# Side-chain replacements in a minibinder against a bacterial peptidase A2 protein

The starting design was an 82-residue helical minibinder, and its target was a bacterial peptidase A2 domain-containing protein.

Target sequence: MKVRLKDGLPYVEVSLTYRGRQITFENVLLDTGSDGAIFSADRVLAIGLHLEPNDFIHRIRGIGGAEFVFTKPLDRLTLGPLSVTDFEIEVGAMDYGVDMDGIVGMDFMLQVGAKIDLAQLEIY

Starting design: SLSRSALIRRLEMLAREAIEAGADPEEIERVLRRLNEGAPYEEIIAEIRRLIDEYADNPEIMQLLFKMMNVVAKLEDAARRQ

Predicted starting complex, target first:
């Protein structure tokens, strides 16, 4: 899959499947400095993903400092040829001031054995 | 990152949206009042977490309260950096 540079940072297209509903986000940051995947609380409303009773709310340290997130299990997370079923994400406000849908971090990349070719701007 | 005044304005807008969605105005306004009185941020956050549980049957209000909690967390971070 092609990686797009925006302000020097790598962005990819990612598809989320939640309870049988799917959405594709175009502005997802690849961030090897993040432990996990985090997506915009506002953006995932489109597939009915929202805070529910007994969801685990916890504090994480992210790009914008510490913030509260809640945890949700996805049916699937897909990044080009790379895919994982039953994958846990975090959902947060993502108030970083730019057009960003989410972040994919090390947990996904390790699980799928992702390779990033920065010379060719590709992930496979 | 947003300034303190921008964060407070955002918090007030979220509070208004929560009230418009059906949250009890007295409960929401108490959060704002405690912030204006200089209550510890951790106490304000704990109050918002209690409100999230109270509104468990209303996803729209829960989501707005979750956003309010995150604005307060940003105010806390800004205060610690000074």

The binder's fourth helix supplied most of the interface. Its Phe66 lay against a largely hydrophobic patch of the target, and its Met69, Asn70 and Ala73 gathered around target Phe68 on a strand. The third helix packed on target Ile57 and Phe68, while salt bridges reached target Asp42, Arg59 and Asp95.

All structures and outcomes here came from computational prediction, not from experiment. Each variant carried two replacements in the binder and was compared with the incumbent, the best design up to that point.

## Leucine in place of Arg10, phenylalanine in place of Ala56

Arg10, on the first helix, formed a salt bridge with target Asp95, and Ala56, in a loop, packed on target Pro53. The variant's predicted affinity was lower. Phe56 still met Pro53, but Leu10 found no lasting partner. Losing the charge pair was a plausible cost, though the phenylalanine may have contributed.

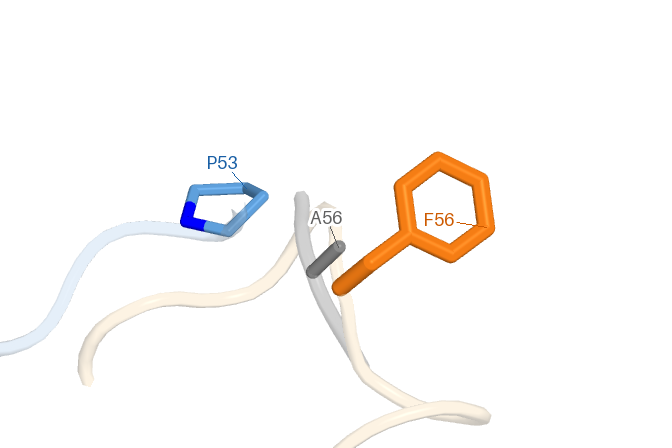
Phenylalanine in place of Ala56 near target Pro53, with the old side chain gray, the new one orange and target residues blue. Here and below, any dashes link polar atoms that lie close in one sampled model; only those that persist from model to model count as bonds in the text.

## Alanine in place of Ile45, tyrosine in place of Phe66

Ile45, on the third helix, touched target Phe68, while Phe66 contacted target Leu51, Phe68, Val69, Phe70 and Gly92. Predicted binding was sharply reduced. Ala45 still reached Phe68. Tyr66 hydrogen-bonded to the target backbone at Phe68 and Val91 but lost Val69 and Gly92, suggesting that accommodating a hydroxyl disturbed the packing.

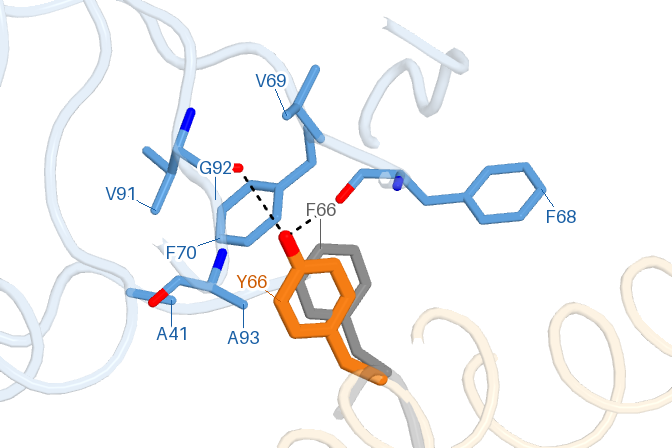
Tyrosine in place of Phe66, with target Phe68, Val69, Phe70 and Val91.

## Threonine in place of Arg10, phenylalanine in place of Asn70

Arg10 paired with target Asp95, and Asn70 both packed on target Phe68 and hydrogen-bonded to its backbone. This variant was expected to be a weaker binder. Thr10 made no stable contact, and Phe70 lay against target Glu67 and Ala93 instead. Either lost polar interaction could have mattered.

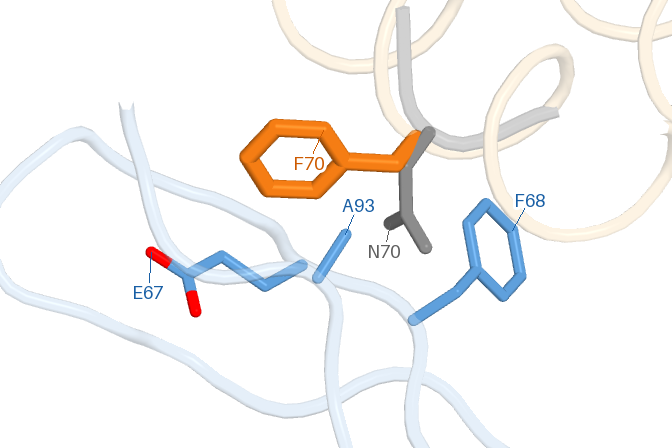
Phenylalanine in place of Asn70, with target Glu67, Phe68 and Ala93.

## Phenylalanine in place of Arg10, glutamate in place of Asp77

Arg10 bridged to target Asp95, while Asp77, late in the fourth helix, hydrogen-bonded to the backbone of target Ala66. The result was inferior by the score. Glu77 kept that bond, packed on target Gly65 and gained a salt bridge with target Arg61, but Phe10 only grazed Asp95. Suspicion again fell on the missing positive charge.

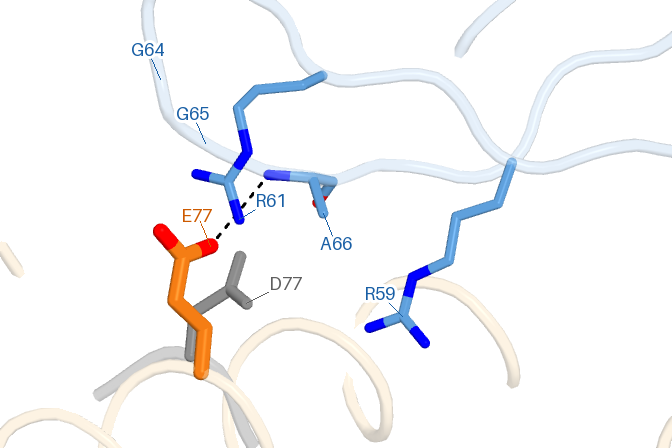
Glutamate in place of Asp77, with target Arg61, Gly65 and Ala66.

## Lysine in place of Met69, isoleucine in place of Asn70

Both original residues packed on target Phe68, and Asn70 also bonded to its backbone. The pair was predicted to be very harmful. The model could not place the binder reliably, so no new contacts could be read. A charge beside the aromatic ring, or a branched side chain near the strand, might have been responsible.

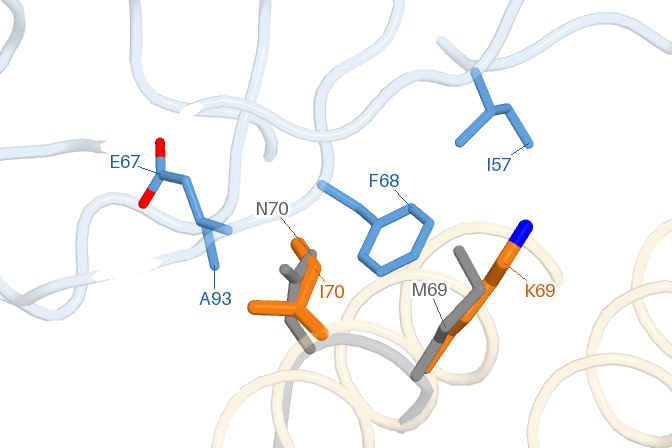
Lysine in place of Met69 and isoleucine in place of Asn70, with target Ile57, Glu67 and Phe68.

## Tryptophan in place of Phe66, glutamate in place of Lys67

Phe66 occupied the hydrophobic patch, and neighboring Lys67 formed a salt bridge with target Asp42. Predicted binding was essentially unchanged, and the incumbent stayed. Trp66 kept most of the packing, added target Ala41 and Ala93, and hydrogen-bonded to the backbone of target Phe68. Glu67 had no regular partner. Either the bridge was dispensable or the larger ring compensated.

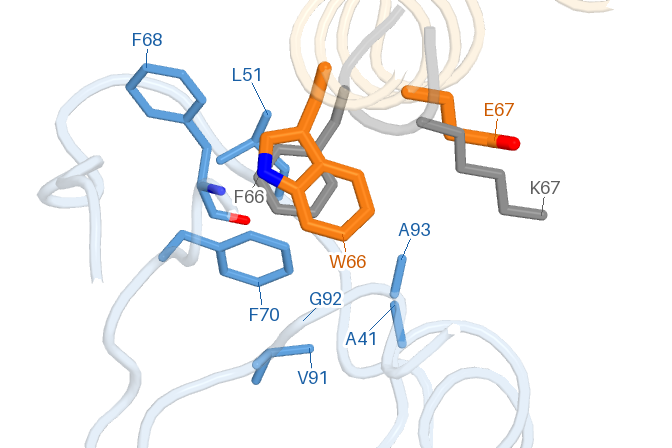
Tryptophan in place of Phe66 and glutamate in place of Lys67, with target Ala41, Leu51, Phe68 and Phe70.

## Alanine in place of Phe66, leucine in place of Lys74

Phe66 sat against target Leu51, Phe68 and Phe70, and Lys74, two turns along the helix, rested on target Asp95. Predicted affinity was far lower, and no dependable binding arrangement emerged. A methyl group probably left the patch unfilled, although removing the lysine's charge may also have hurt.

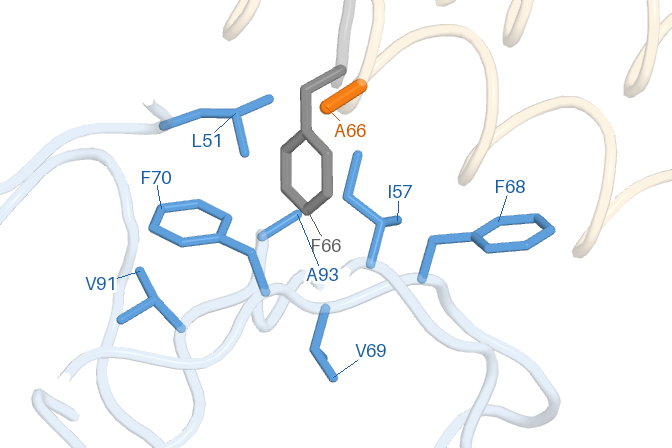
Alanine in place of Phe66, with target Leu51, Phe68, Val69 and Phe70.

## Alanine in place of Glu76, glutamate in place of Asp77

Glu76, on the fourth helix, paired with target Arg59, and Asp77 bonded to the backbone of target Ala66. Together the replacements were predicted to be harmless, though not an advance. Both interactions disappeared, and Glu77 packed on target Gly65. The binder's Glu42 took up a salt bridge with Arg59, perhaps covering the loss.

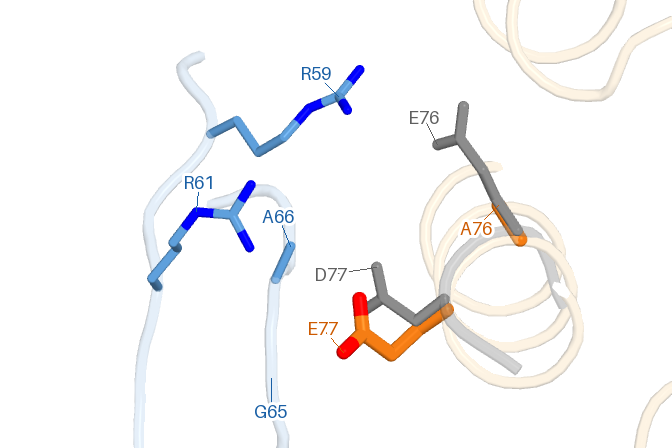
Alanine in place of Glu76 and glutamate in place of Asp77, with target Arg59, Gly65 and Ala66.

## Tyrosine in place of Phe66, tyrosine in place of Glu76

Phe66 covered the hydrophobic patch, and Glu76 bridged to target Arg59. A much weaker binder was expected from this combination. Its placement was too uncertain to interpret, but tyrosine at 66 had now fared badly with different companions, consistent with a poorly tolerated hydroxyl.

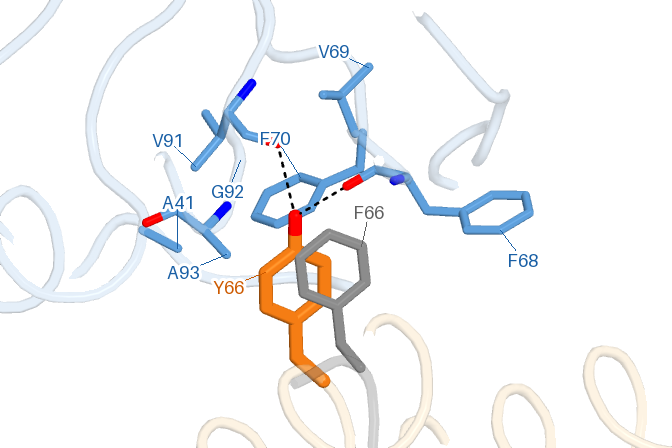
Tyrosine in place of Phe66, with target Phe68, Phe70, Val91 and Gly92.

## Methionine in place of Phe66, glutamate in place of Lys67

Phe66 packed across the patch as far as target Gly92, and Lys67 paired with target Asp42. By the score, the variant was far inferior. Met66 kept its other contacts but lost Gly92, and Glu67 again lacked a partner. The tryptophan variant had carried the same glutamate, so the gap between them came from position 66, where a broad, rigid ring apparently suited better than a flexible chain.

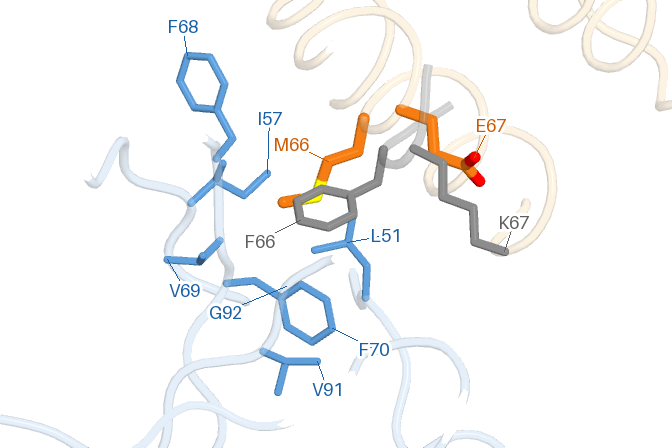
Methionine in place of Phe66 and glutamate in place of Lys67, with target Leu51, Phe68, Phe70 and Gly92.

## Valine in place of Ile52, glycine in place of Asn70

Ile52, on the third helix, packed on target Ile57, and Asn70 bonded to the backbone of target Phe68. Predicted affinity stayed about level. Val52 only brushed target Leu51, and Gly70 hardly reached the strand. Possibly in compensation, binder Lys74 bonded to the backbone of target Gly64, and binder Asp77 paired with target Arg61.

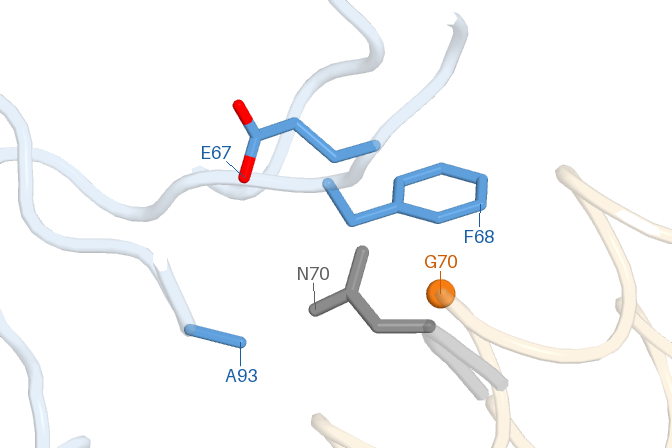
Glycine in place of Asn70, with target Glu67, Phe68 and Ala93.

## Glutamate in place of Lys74, glutamate in place of Asp77

Lys74 lay on target Asp95, and Asp77 bonded to the backbone of target Ala66. Predicted binding was reduced. Glu77 traded its bond for a salt bridge with target Arg61, while Glu74 had no persistent contact. Repulsion between Glu74 and Asp95 was a reasonable explanation.

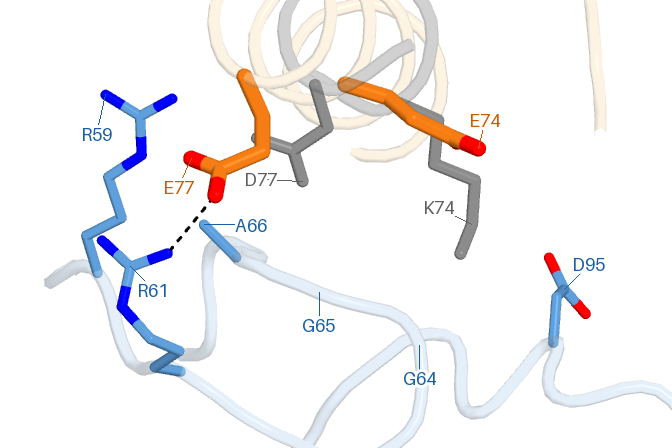
Glutamate in place of both Lys74 and Asp77, with target Arg61, Ala66 and Asp95.

## Glycine in place of Ala56, histidine in place of Pro59

Ala56 touched target Pro53, and Pro59, early in the fourth helix, packed on target His50. This variant was expected to be a stronger binder and became the incumbent, so both replacements were carried forward. His59 still met His50, and Gly56 scarcely touched Pro53. The contacts did not explain the gain, though added backbone freedom may have helped.

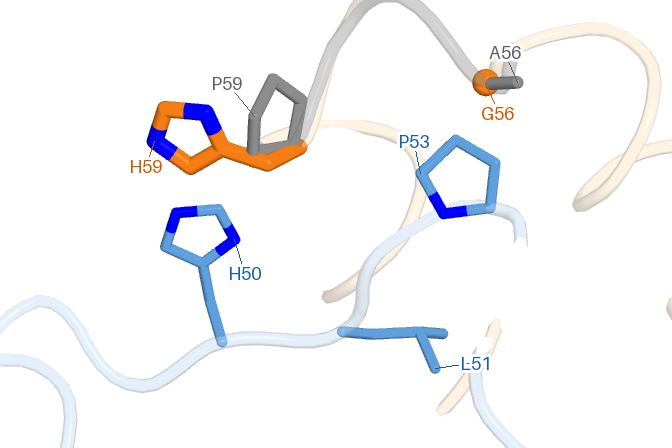
Glycine in place of Ala56 and histidine in place of Pro59, with target His50, Leu51 and Pro53.

## Phenylalanine in place of Ala73, tyrosine in place of Glu76

Ala73 sat against target Phe68, and Glu76 paired with target Arg59. Predicted affinity fell steeply. Phe73 added contacts with target Arg59 and Ala66, but Tyr76 found no partner and binder Asp77 lost its backbone bond. The added bulk may have pushed this end of the helix out of position.

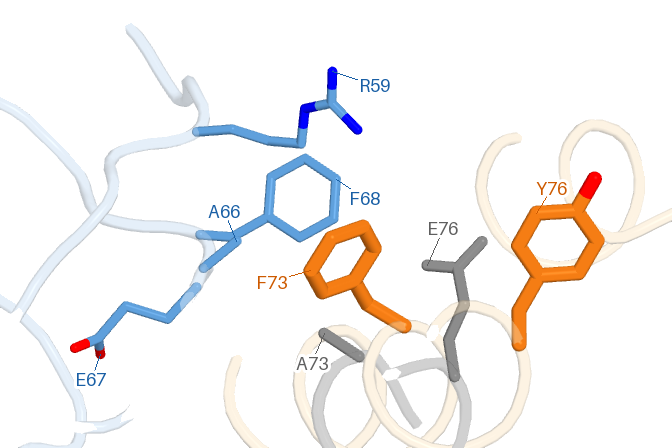
Phenylalanine in place of Ala73 and tyrosine in place of Glu76, with target Arg59, Ala66 and Phe68.

## Leucine in place of Arg49, arginine in place of Gly56

Arg49, on the third helix, packed on target Ile57, while Gly56 just skimmed target Pro53. The variant was comparable by the score and was not kept. Leu49 nearly lost Ile57, and Arg56 packed on Pro53. These peripheral changes may have been minor or may have offset each other.

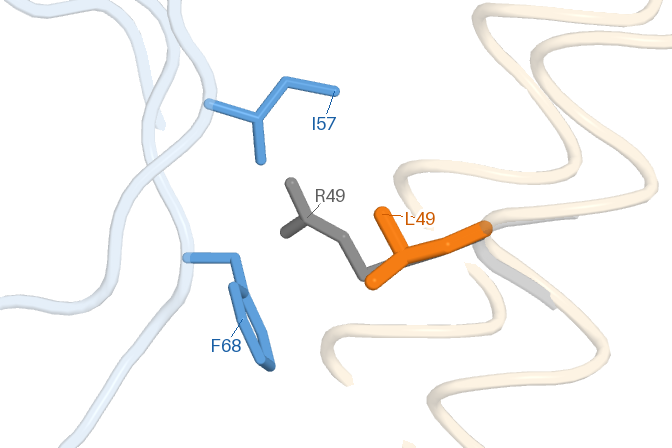
Leucine in place of Arg49, with target Ile57 and Phe68.

## Glutamine in place of Phe66, valine in place of Glu76

Phe66 filled the hydrophobic patch, and Glu76 bridged to target Arg59. Predicted binding was greatly reduced, leaving no trustworthy model of the complex. A polar, flexible amide was probably a poor substitute for the ring, though valine's share could not be separated.

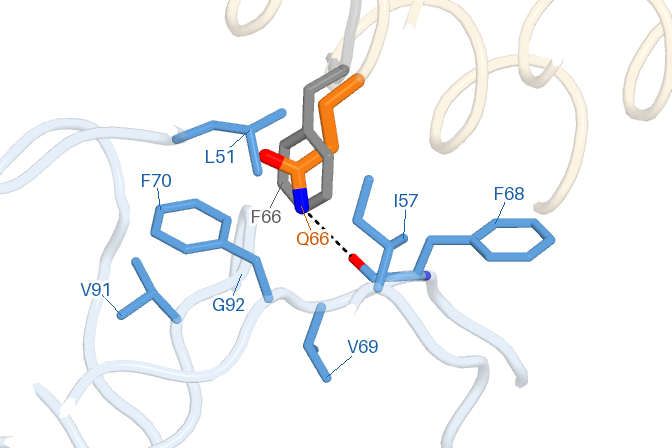
Glutamine in place of Phe66, with target Leu51, Phe68, Val69 and Phe70.

## Valine in place of Ile8, histidine in place of Gln63

Ile8, on the first helix, had no stable target contact. Gln63, on the fourth, hydrogen-bonded to the backbone of target Ala41 and Leu51. Predicted affinity was much higher, and this variant became the incumbent. His63 packed on Ala41, Asp42 and Leu45 of a target helix and hydrogen-bonded to Asp42. Val8 remained uninvolved, so a ring offering both packing and a polar bond was the likelier cause, although it was never tested alone.

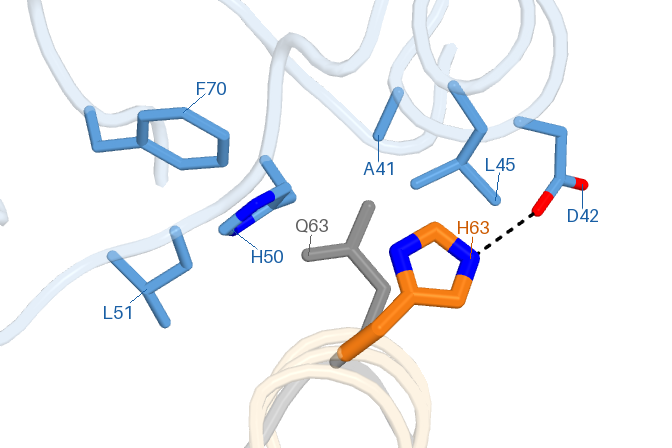
Histidine in place of Gln63, with target Ala41, Asp42, Leu45 and Leu51.

## Lysine in place of Arg10, tyrosine in place of His59

Arg10 paired with target Asp95, and His59 packed on target His50. Predicted binding hardly moved, and the incumbent stood. Lys10 preserved the salt bridge, while Tyr59 touched target His50 and Glu52. Given the setbacks with uncharged replacements, position 10 seemed to need positive charge more than arginine itself.

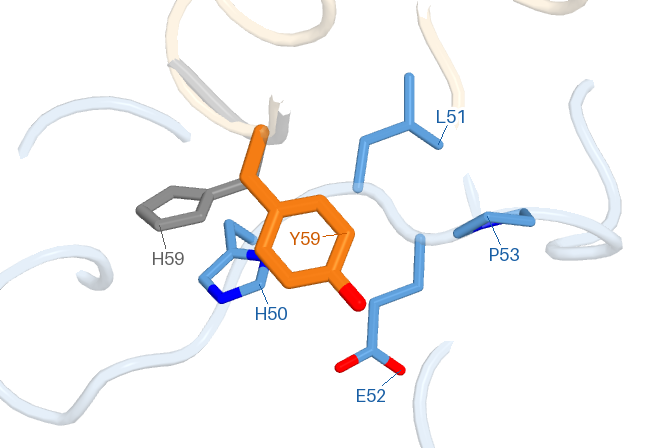
Tyrosine in place of His59, with target His50 and Glu52.

## Tyrosine in place of His59, glutamate in place of Asp77

His59 rested on target His50, and Asp77 bonded to the backbone of target Ala66. The pair was predicted to be neither helpful nor harmful and was set aside. Tyr59 kept His50, while Glu77 only brushed target Arg61 and Ala66. Both positions appeared tolerant of similar side chains.

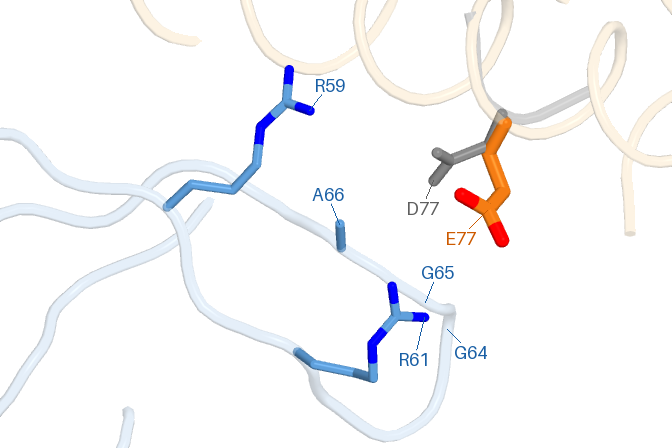
Glutamate in place of Asp77, with target Arg61 and Ala66.

## The final design and what the target wants

The best design carried valine in place of Ile8, glycine in place of Ala56, histidine in place of Pro59 and histidine in place of Gln63. Its interface was modelled with confidence, and it was expected to be a much stronger binder than the starting design.

Final design: SLSRSALVRRLEMLAREAIEAGADPEEIERVLRRLNEGAPYEEIIAEIRRLIDEYGDNHEIMHLLFKMMNVVAKLEDAARRQ

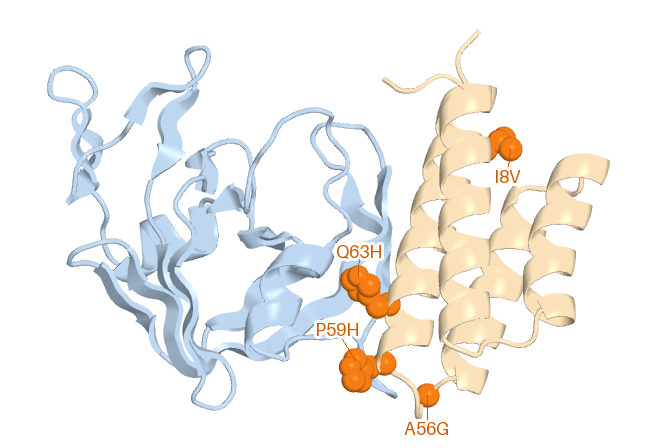
The final complex, with the target pale blue, the binder pale orange and side chains that differ from the start as orange spheres.

Because replacements came in pairs, most lessons about single positions remained inferences. The predictions favored a binder anchored by its fourth helix, with phenylalanine at 66 against target Leu51, Phe68, Val69, Phe70 and Gly92. Tryptophan was tolerated there, whereas every variant with tyrosine, methionine, glutamine or alanine fared far worse. They also favored histidine at 63 against target Ala41, Asp42 and Leu45, positive charge at 10 and 74 near target Asp95, and the Gly56 and His59 combination at the edge.

Around target Phe68, the predictions favored keeping binder Ile45 and Met69 hydrophobic and positions 70 and 73 compact. Binder positions 49, 52, 67 and 77 allowed some variation, and 76 accepted alanine. The choices to avoid, by these predictions, were a polar or undersized anchor, an uncharged residue at 10, an acid at 74, a lysine at 69, and bulky hydrophobic or aromatic side chains at 70, 73 and 76.